A nanobody against a Chloroflexota ferritin

The target was a ferritin from Chloroflexota, a member of the helical-bundle family known for storing iron. The sequence used may represent only one domain of the protein.

Target sequence: MISEQMTSALNQQAAEEAYASSVYLSMALWCDAQGYEGAARYLAASSQEEREHMEKFLQYVVDQDSPARVLAVPEPPHEFNSLPEIMKSVLELEMDVARKIHRIVDLAIAEKDHATWNWLQWFVAEQRDAEIKARNILDRIEVIGTDATGLYEIDKMLGKMAKSEEA

The binder was a nanobody of 113 residues, numbered here sequentially along its chain, like the target, and not by an antibody scheme.

Starting nanobody: EVQLVESGGGVVQPGGSLRLSCVASRITDPLFAMAWYRQTPGNQRDWLATILTFGGKGYADSVKGRFTVSRDNAKNTVYLQMNSLRPEDTALYYCRDESNDYWGQGTLVTVSS

In silico complex, binder last:
């Protein structure tokens, strides 16, 4: 059984994952409207992944016989400047989610909640991988460049990444 | 713990303009998503605009086309440019760190003839 404070933190984190999902979806829709079909596919897949994370947090609260709550989520941004700036925002989003997860890890340590600490380690590793992937994409953008040809190559790269992760 | 201080509120005639500022200090983590809200007496805070670190932004329908959110990351400052102000824009305006759920104390805007 988890504490009321831990229950509140996990319910709030599910809302944070839902927000991340909505931001990714908004980015995907913007990319699609701009003709970046590969980027749209990649970001839509990222949106679905964050929804699955939301569901994992809520299911854990249920599994601990605590009241799971689906909380309010803010409206995401709808206007973006460019595909490269979206990808910079992806890194910042993943780092933001990671910091919030680490705060819950700190709470688990403070409460000596070993089961929750152990369960959270999957997310700690998941976020590290997500940050590495986002940084690698940004490094590739730096090499490719952001002129018309570069944007085309970036879009195709993201589409290929989305297809390989679906397999 | 981040501290958010809004400024730039005041009294303005209908059709006028104001520029609000929100200065963040005591920052330990990046301010990924910053937002503006407003509140009239007896009502909940209404979302107005959000801006991400690299310029992704969104607006509530009630202010779209009249308000512009912007930020200067070097100064840790978020702005709200309010144009074509109406009496119904009279409210206490809050800056919020959406990433970490911190609020400023608010700045009062009064639009009256």

The site combined a helical surface, including target E16, Y19 and the stretch from E85 to R103, with a loop running from P74 to N81. In the starting model, the nanobody's CDR1 and CDR3 mainly faced the helices, while CDR2 and framework W47 mainly met the loop. All structures and binding outcomes here were predictions, with no affinity measurement behind them. Each design carried one substitution in the incumbent, the best design up to that point, and was judged against it.

G58->L, within the binder's CDR2, was predicted to strongly disfavor binding to the target. The glycine had only grazed P77 and H78 of the target loop, and with leucine in its place the complex could not be modelled with confidence. Light contact by a glycine need not mean there is space to fill: the chains may have approached too closely for a side chain, or CDR2 may have needed glycine's backbone freedom. The starting design remained the incumbent.

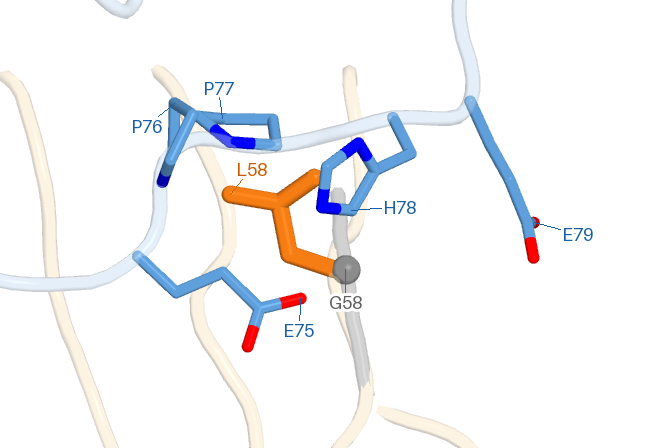
G58->L beside target P77, H78 and E79, with the old side chain in gray, the new one in orange and the target's residues in blue. Each close-up shows one of several predicted models, with close polar atoms joined by dashes; only those that persist from model to model count as bonds in the text.

S99->E, in CDR3, made predicted binding much weaker. The serine had formed a hydrogen bond with target K100 involving the backbone, whereas the glutamate variant had no reliable placement on the target. An acid might seem a natural partner for that lysine, but target D96 also lay nearby, so charge repulsion or the extra length could have been responsible. Serine was kept.

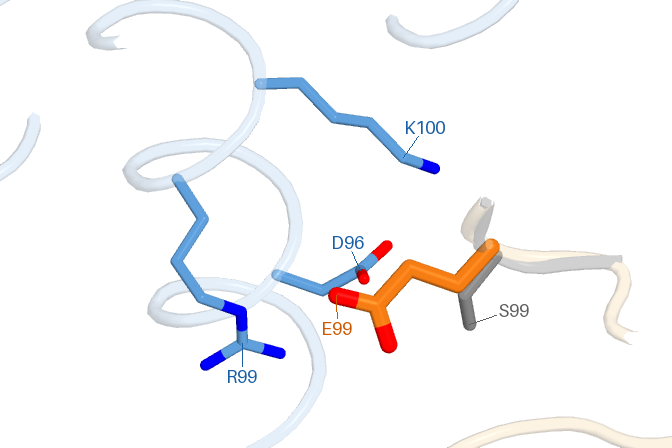
S99->E with target D96, R99 and K100.

If N100->I were made in CDR3, the prediction was that binding would be essentially untouched. The asparagine's hydrogen bond to target R103 gave way to faint contacts with E16 and K100, and the rest of the interface adjusted. Binder A33 settled against target Y19, binder T53 met E92, and binder S99 gained a hydrogen bond to K100. Against that, binder D29 lost its salt bridge to R103, P30 lost its contact with R99, and F54 lost its backbone hydrogen bond to N81. The gains and losses apparently cancelled, and the substitution was not carried forward.

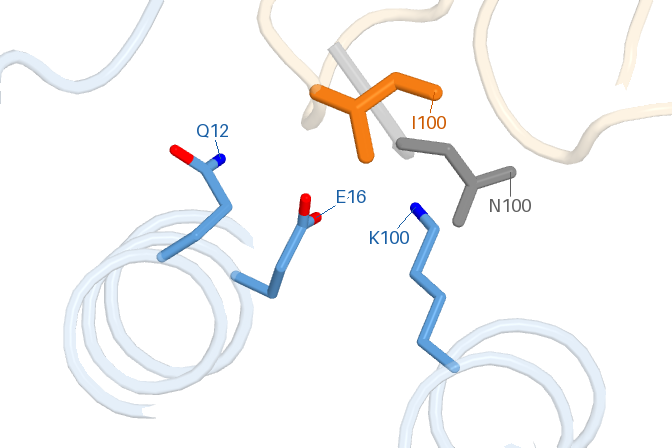
N100->I with target Q12, E16 and K100.

The L52->N variant, altered in CDR2, showed far poorer predicted binding. Leucine had rested against the ring of target P77, and with asparagine no convincing complex emerged. The two side chains are of similar size, but a proline ring offers an amide no hydrogen-bonding partner, so the likely cost was the loss of a well-fitted nonpolar contact. The incumbent stood.

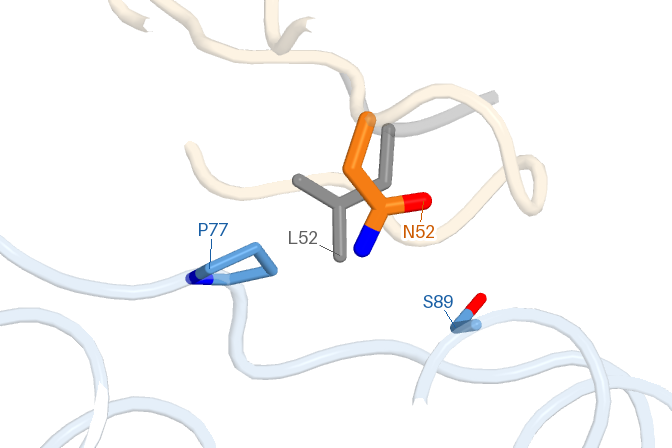
L52->N with target P77 and S89.

P30->K, in CDR1, disfavored binding in the prediction. Proline had lain against target R99. The lysine kept that contact, added a backbone hydrogen bond to R99, and reached E92 to form a salt bridge, although binder D29 stopped leaning on R99. The richer set of contacts did not explain the outcome. Possibly proline's rigidity held CDR1 in a useful shape, and an exposed salt bridge from a flexible side chain was poor compensation. Proline stayed.

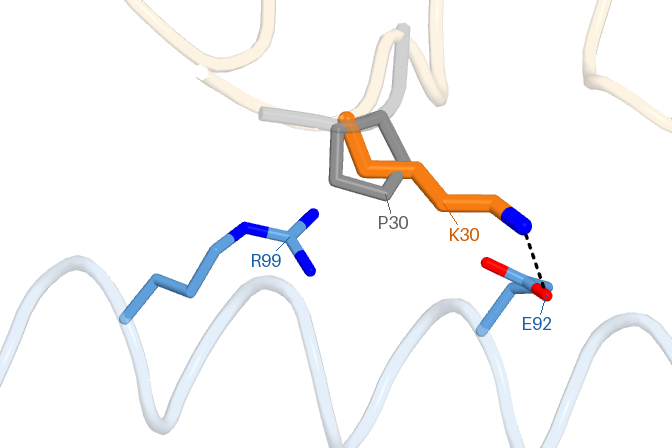
P30->K with target E92 and R99.

G56->P, in CDR2, made computed binding no different to speak of. Where glycine had brushed target P77, E79 and F80, the proline sat more firmly against P77, F80 and E85, while binder F54 lost its backbone hydrogen bond to N81. The compact ring evidently fitted, and its extra contact may have been offset by that lost bond. The starting design was still the incumbent.

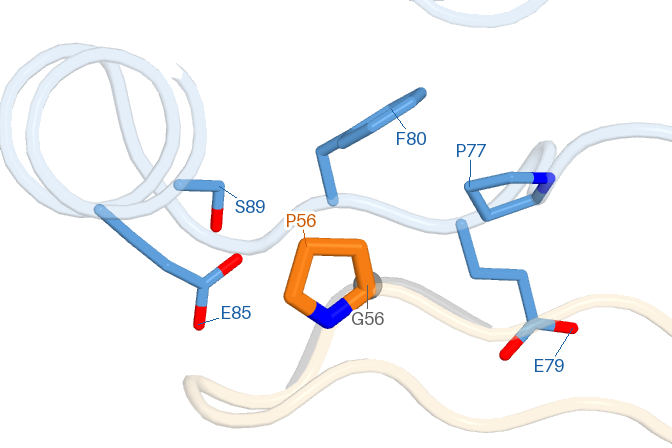
G56->P with target P77, E79, F80, E85 and S89.

If F54->A were made in CDR2, binding would probably be improved, according to the prediction. Phenylalanine had lain across target K88 and E92 and made the backbone hydrogen bond to N81. Alanine gave these up and kept only light contact with E85, S89 and E92. An aromatic ring may have been an awkward match for this charged stretch of helix, and removing it may have let CDR2 seat differently; in the resulting model, binder G56 made a backbone hydrogen bond to target E85. This design became the incumbent, and A54 was carried forward.

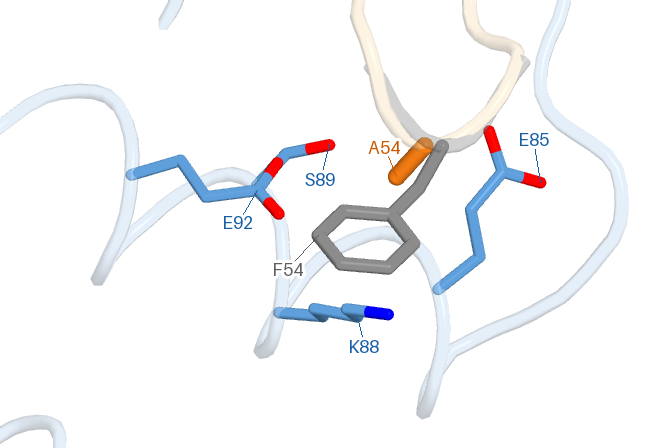
F54->A with target E85, K88, S89 and E92.

The L52->Y variant showed much poorer binding by prediction than this new incumbent. The contact between binder L52 and target P77 was again at stake, and again the variant could not be positioned with any certainty. Aromatic rings often stack well on proline, but tyrosine was probably too long or too flat for this space. Together with the asparagine result, this suggested that the position needed both leucine's shape and its nonpolar character, and leucine was retained.

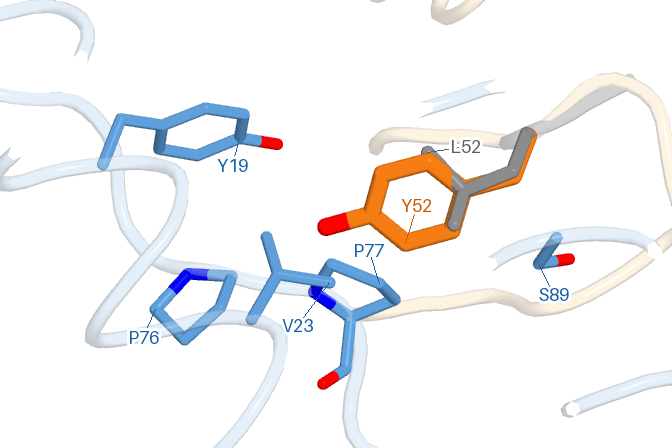
L52->Y with target Y19, V23, P76, P77 and S89.

F32->W, in CDR1, was predicted to disfavor binding heavily. Phenylalanine had nestled against target E92, L93 and D96, where the leucine and the aliphatic parts of the two acids offered a small nonpolar bed. The tryptophan variant yielded no trustworthy bound structure. Although the substitution preserved aromatic character, the larger indole presumably overfilled a spot suited to a single ring. It was not kept.

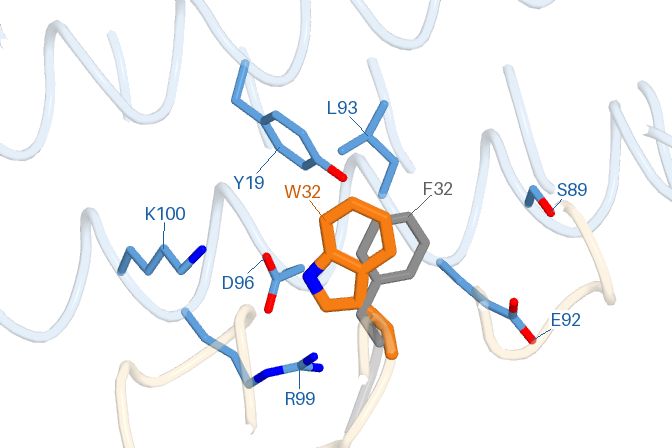
F32->W with target E92, L93, D96 and their neighbours.

G58->Y, in CDR2, made expected binding far weaker. As with leucine, replacing the glycine that skimmed target P77 and H78 left the binding mode unresolved. An aliphatic and an aromatic side chain had now fared alike, which pointed to a lack of room or a backbone requirement more than to any particular chemistry. Glycine stayed.

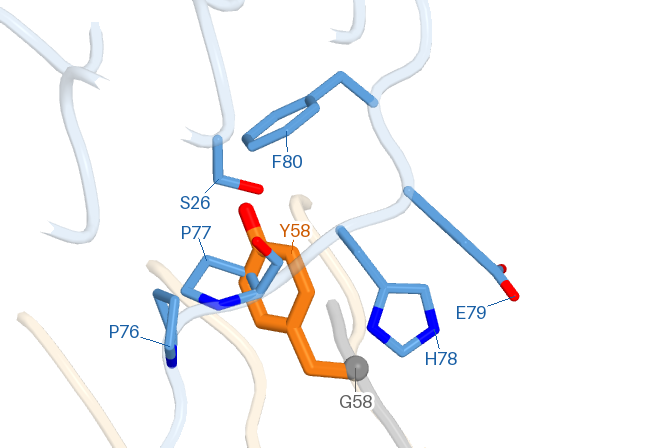
G58->Y with target S26 and the loop from P76 to F80.

If A54->L were made in CDR2, predicted binding would be severely compromised. Alanine had sat lightly by target E85, S89 and E92, and leucine gave no dependable model of the complex. Size alone could not account for this, since the larger phenylalanine had been accommodated in the starting design. Perhaps a flat ring could lie along the helix where a branched side chain could not. Of the three residues, alanine was the most favorable, and it was retained.

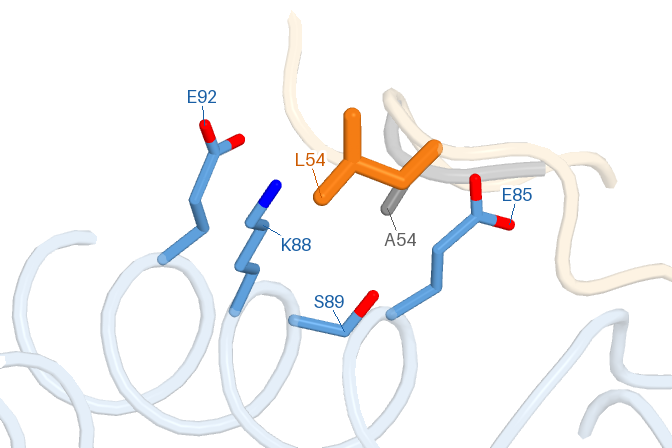
A54->L with target E85, K88, S89 and E92.

The G56->L variant, also in CDR2, showed far poorer computed binding. In the incumbent, this glycine made the backbone hydrogen bond to target E85, and with leucine the nanobody found no well-defined position. Proline had been tolerated here, though with F54 still present, so glycine was not always required. A projecting side chain may have crowded the junction of the target's loop and helix in a way that the compact ring had not. The incumbent was unchanged.

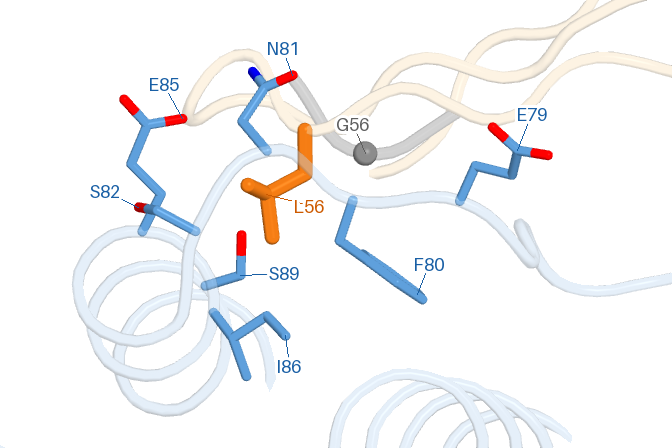
G56->L with target E79, F80, N81, E85 and S89.

G55->Y, in the same CDR2 turn, was predicted to disfavor binding. Glycine had made glancing contacts with target E79, N81 and E85, whereas tyrosine leaned on E85 alone. The contacts gave no clear reason for the decline, though the turn may have preferred glycine's flexibility, and an acidic surface offered the ring little to bury. The substitution was dropped.

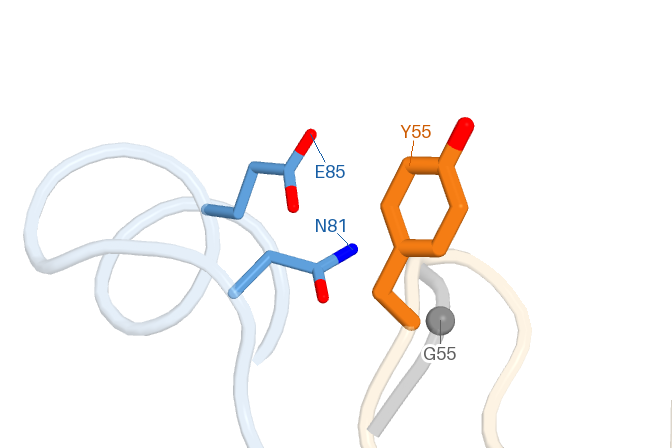
G55->Y with target N81 and E85.

A33->R, in CDR1, made predicted binding stronger. Alanine had scarcely reached target Y19, but arginine lay along that tyrosine and formed a salt bridge with target E16. It also came close to the like charge of target K100, and binder E98 lost its contact with target P74. Those costs were apparently outweighed by a side chain that could use its length against the ring and its charged tip against the acid. This design, carrying both A54 and R33, became the incumbent.

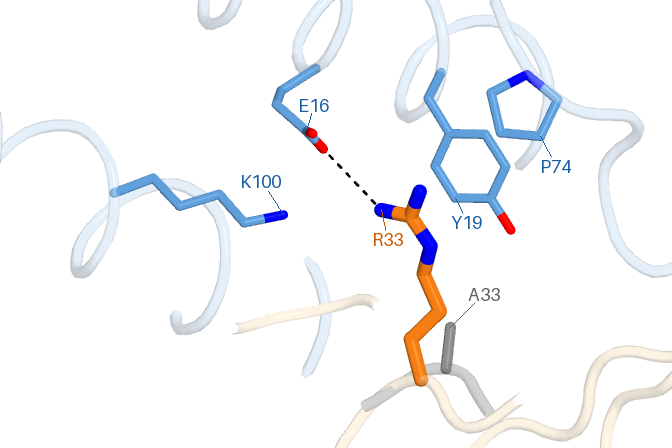
A33->R with target E16, Y19, P74 and K100.

If D29->E were made in CDR1, modelled binding would be largely unaffected. Aspartate and glutamate each formed a salt bridge with target R103, whose long, flexible side chain could presumably meet either. The extra methylene brought no evident benefit, and aspartate was kept.

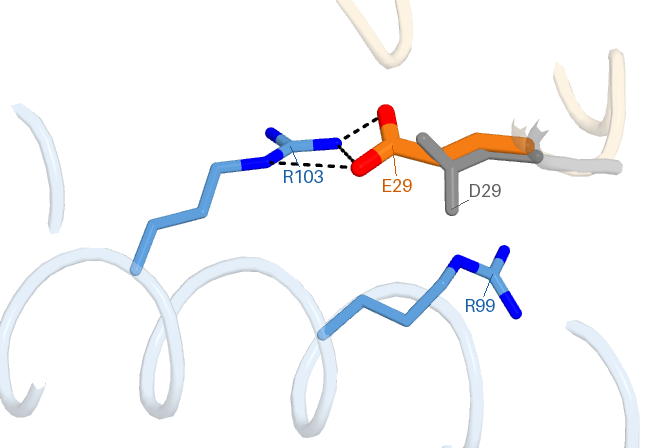
D29->E with target R99 and R103.

The R33->F variant showed poorer predicted binding. Phenylalanine kept the contact with target Y19, added V23 and L93, and removed the close approach of like charges at K100, while binder F32 gained contact with target S89. However, the salt bridge to E16 was gone. Since arginine had done better than both alanine and phenylalanine, the charge pair probably mattered more than simply filling the space with nonpolar surface. Arginine stayed.

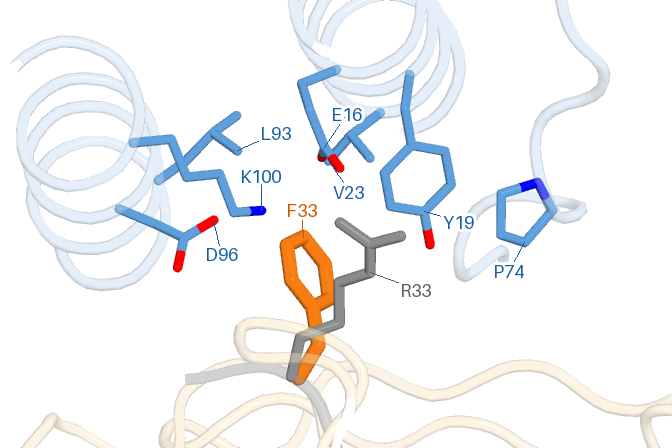
R33->F with target E16, Y19, V23, L93 and K100.

The best design overall was the starting nanobody with F54->A and A33->R. Its predicted binding was far better than that of the start, and its interface was modelled with confidence.

Final nanobody: EVQLVESGGGVVQPGGSLRLSCVASRITDPLFRMAWYRQTPGNQRDWLATILTAGGKGYADSVKGRFTVSRDNAKNTVYLQMNSLRPEDTALYYCRDESNDYWGQGTLVTVSS

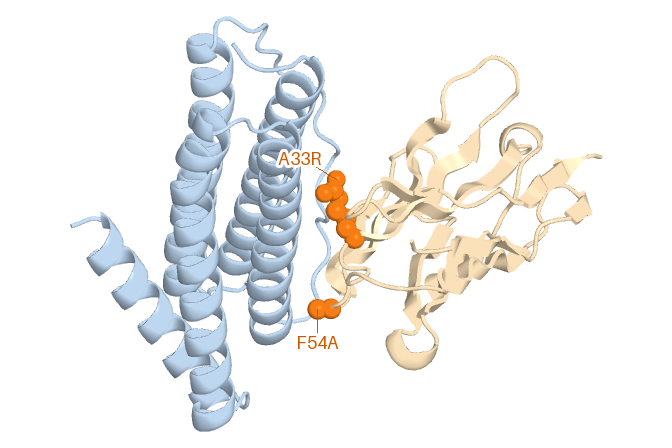
The whole final complex, with the target in pale blue, the binder in pale orange and the side chains that differ from the start as orange spheres.

On the target's helices, the predictions favored a long, positive side chain at binder position 33 to pair with E16 and lie against Y19, and a phenylalanine at 32 to fit against E92, L93 and D96. They favored proline at binder 30 beside target R99, and accepted either acid at 29 opposite R103. In CDR3, the small, neutral S99, which ended up hydrogen-bonded to target D96, was preferred to glutamate, while N100 bonded to R103 but could be replaced at little predicted cost.

Along the target's loop and the adjoining helix, the predictions favored leucine at binder 52 against P77, alanine at 54, and glycines at 55, 56 and 58, with proline tolerated at 56 in the starting background. Binder K57 paired its backbone with target H78 and E79, while W47, T53 and Y59 met E75, E92 and E79 respectively, though none of these four was varied. The changes to avoid were projecting bulk at positions 54 to 56 and 58, a polar or aromatic replacement at 52, a larger ring at 32, and giving up the charge at 33. Overall, the models favored a compact CDR2 and one well-placed charge pair near Y19 over simply adding contacts.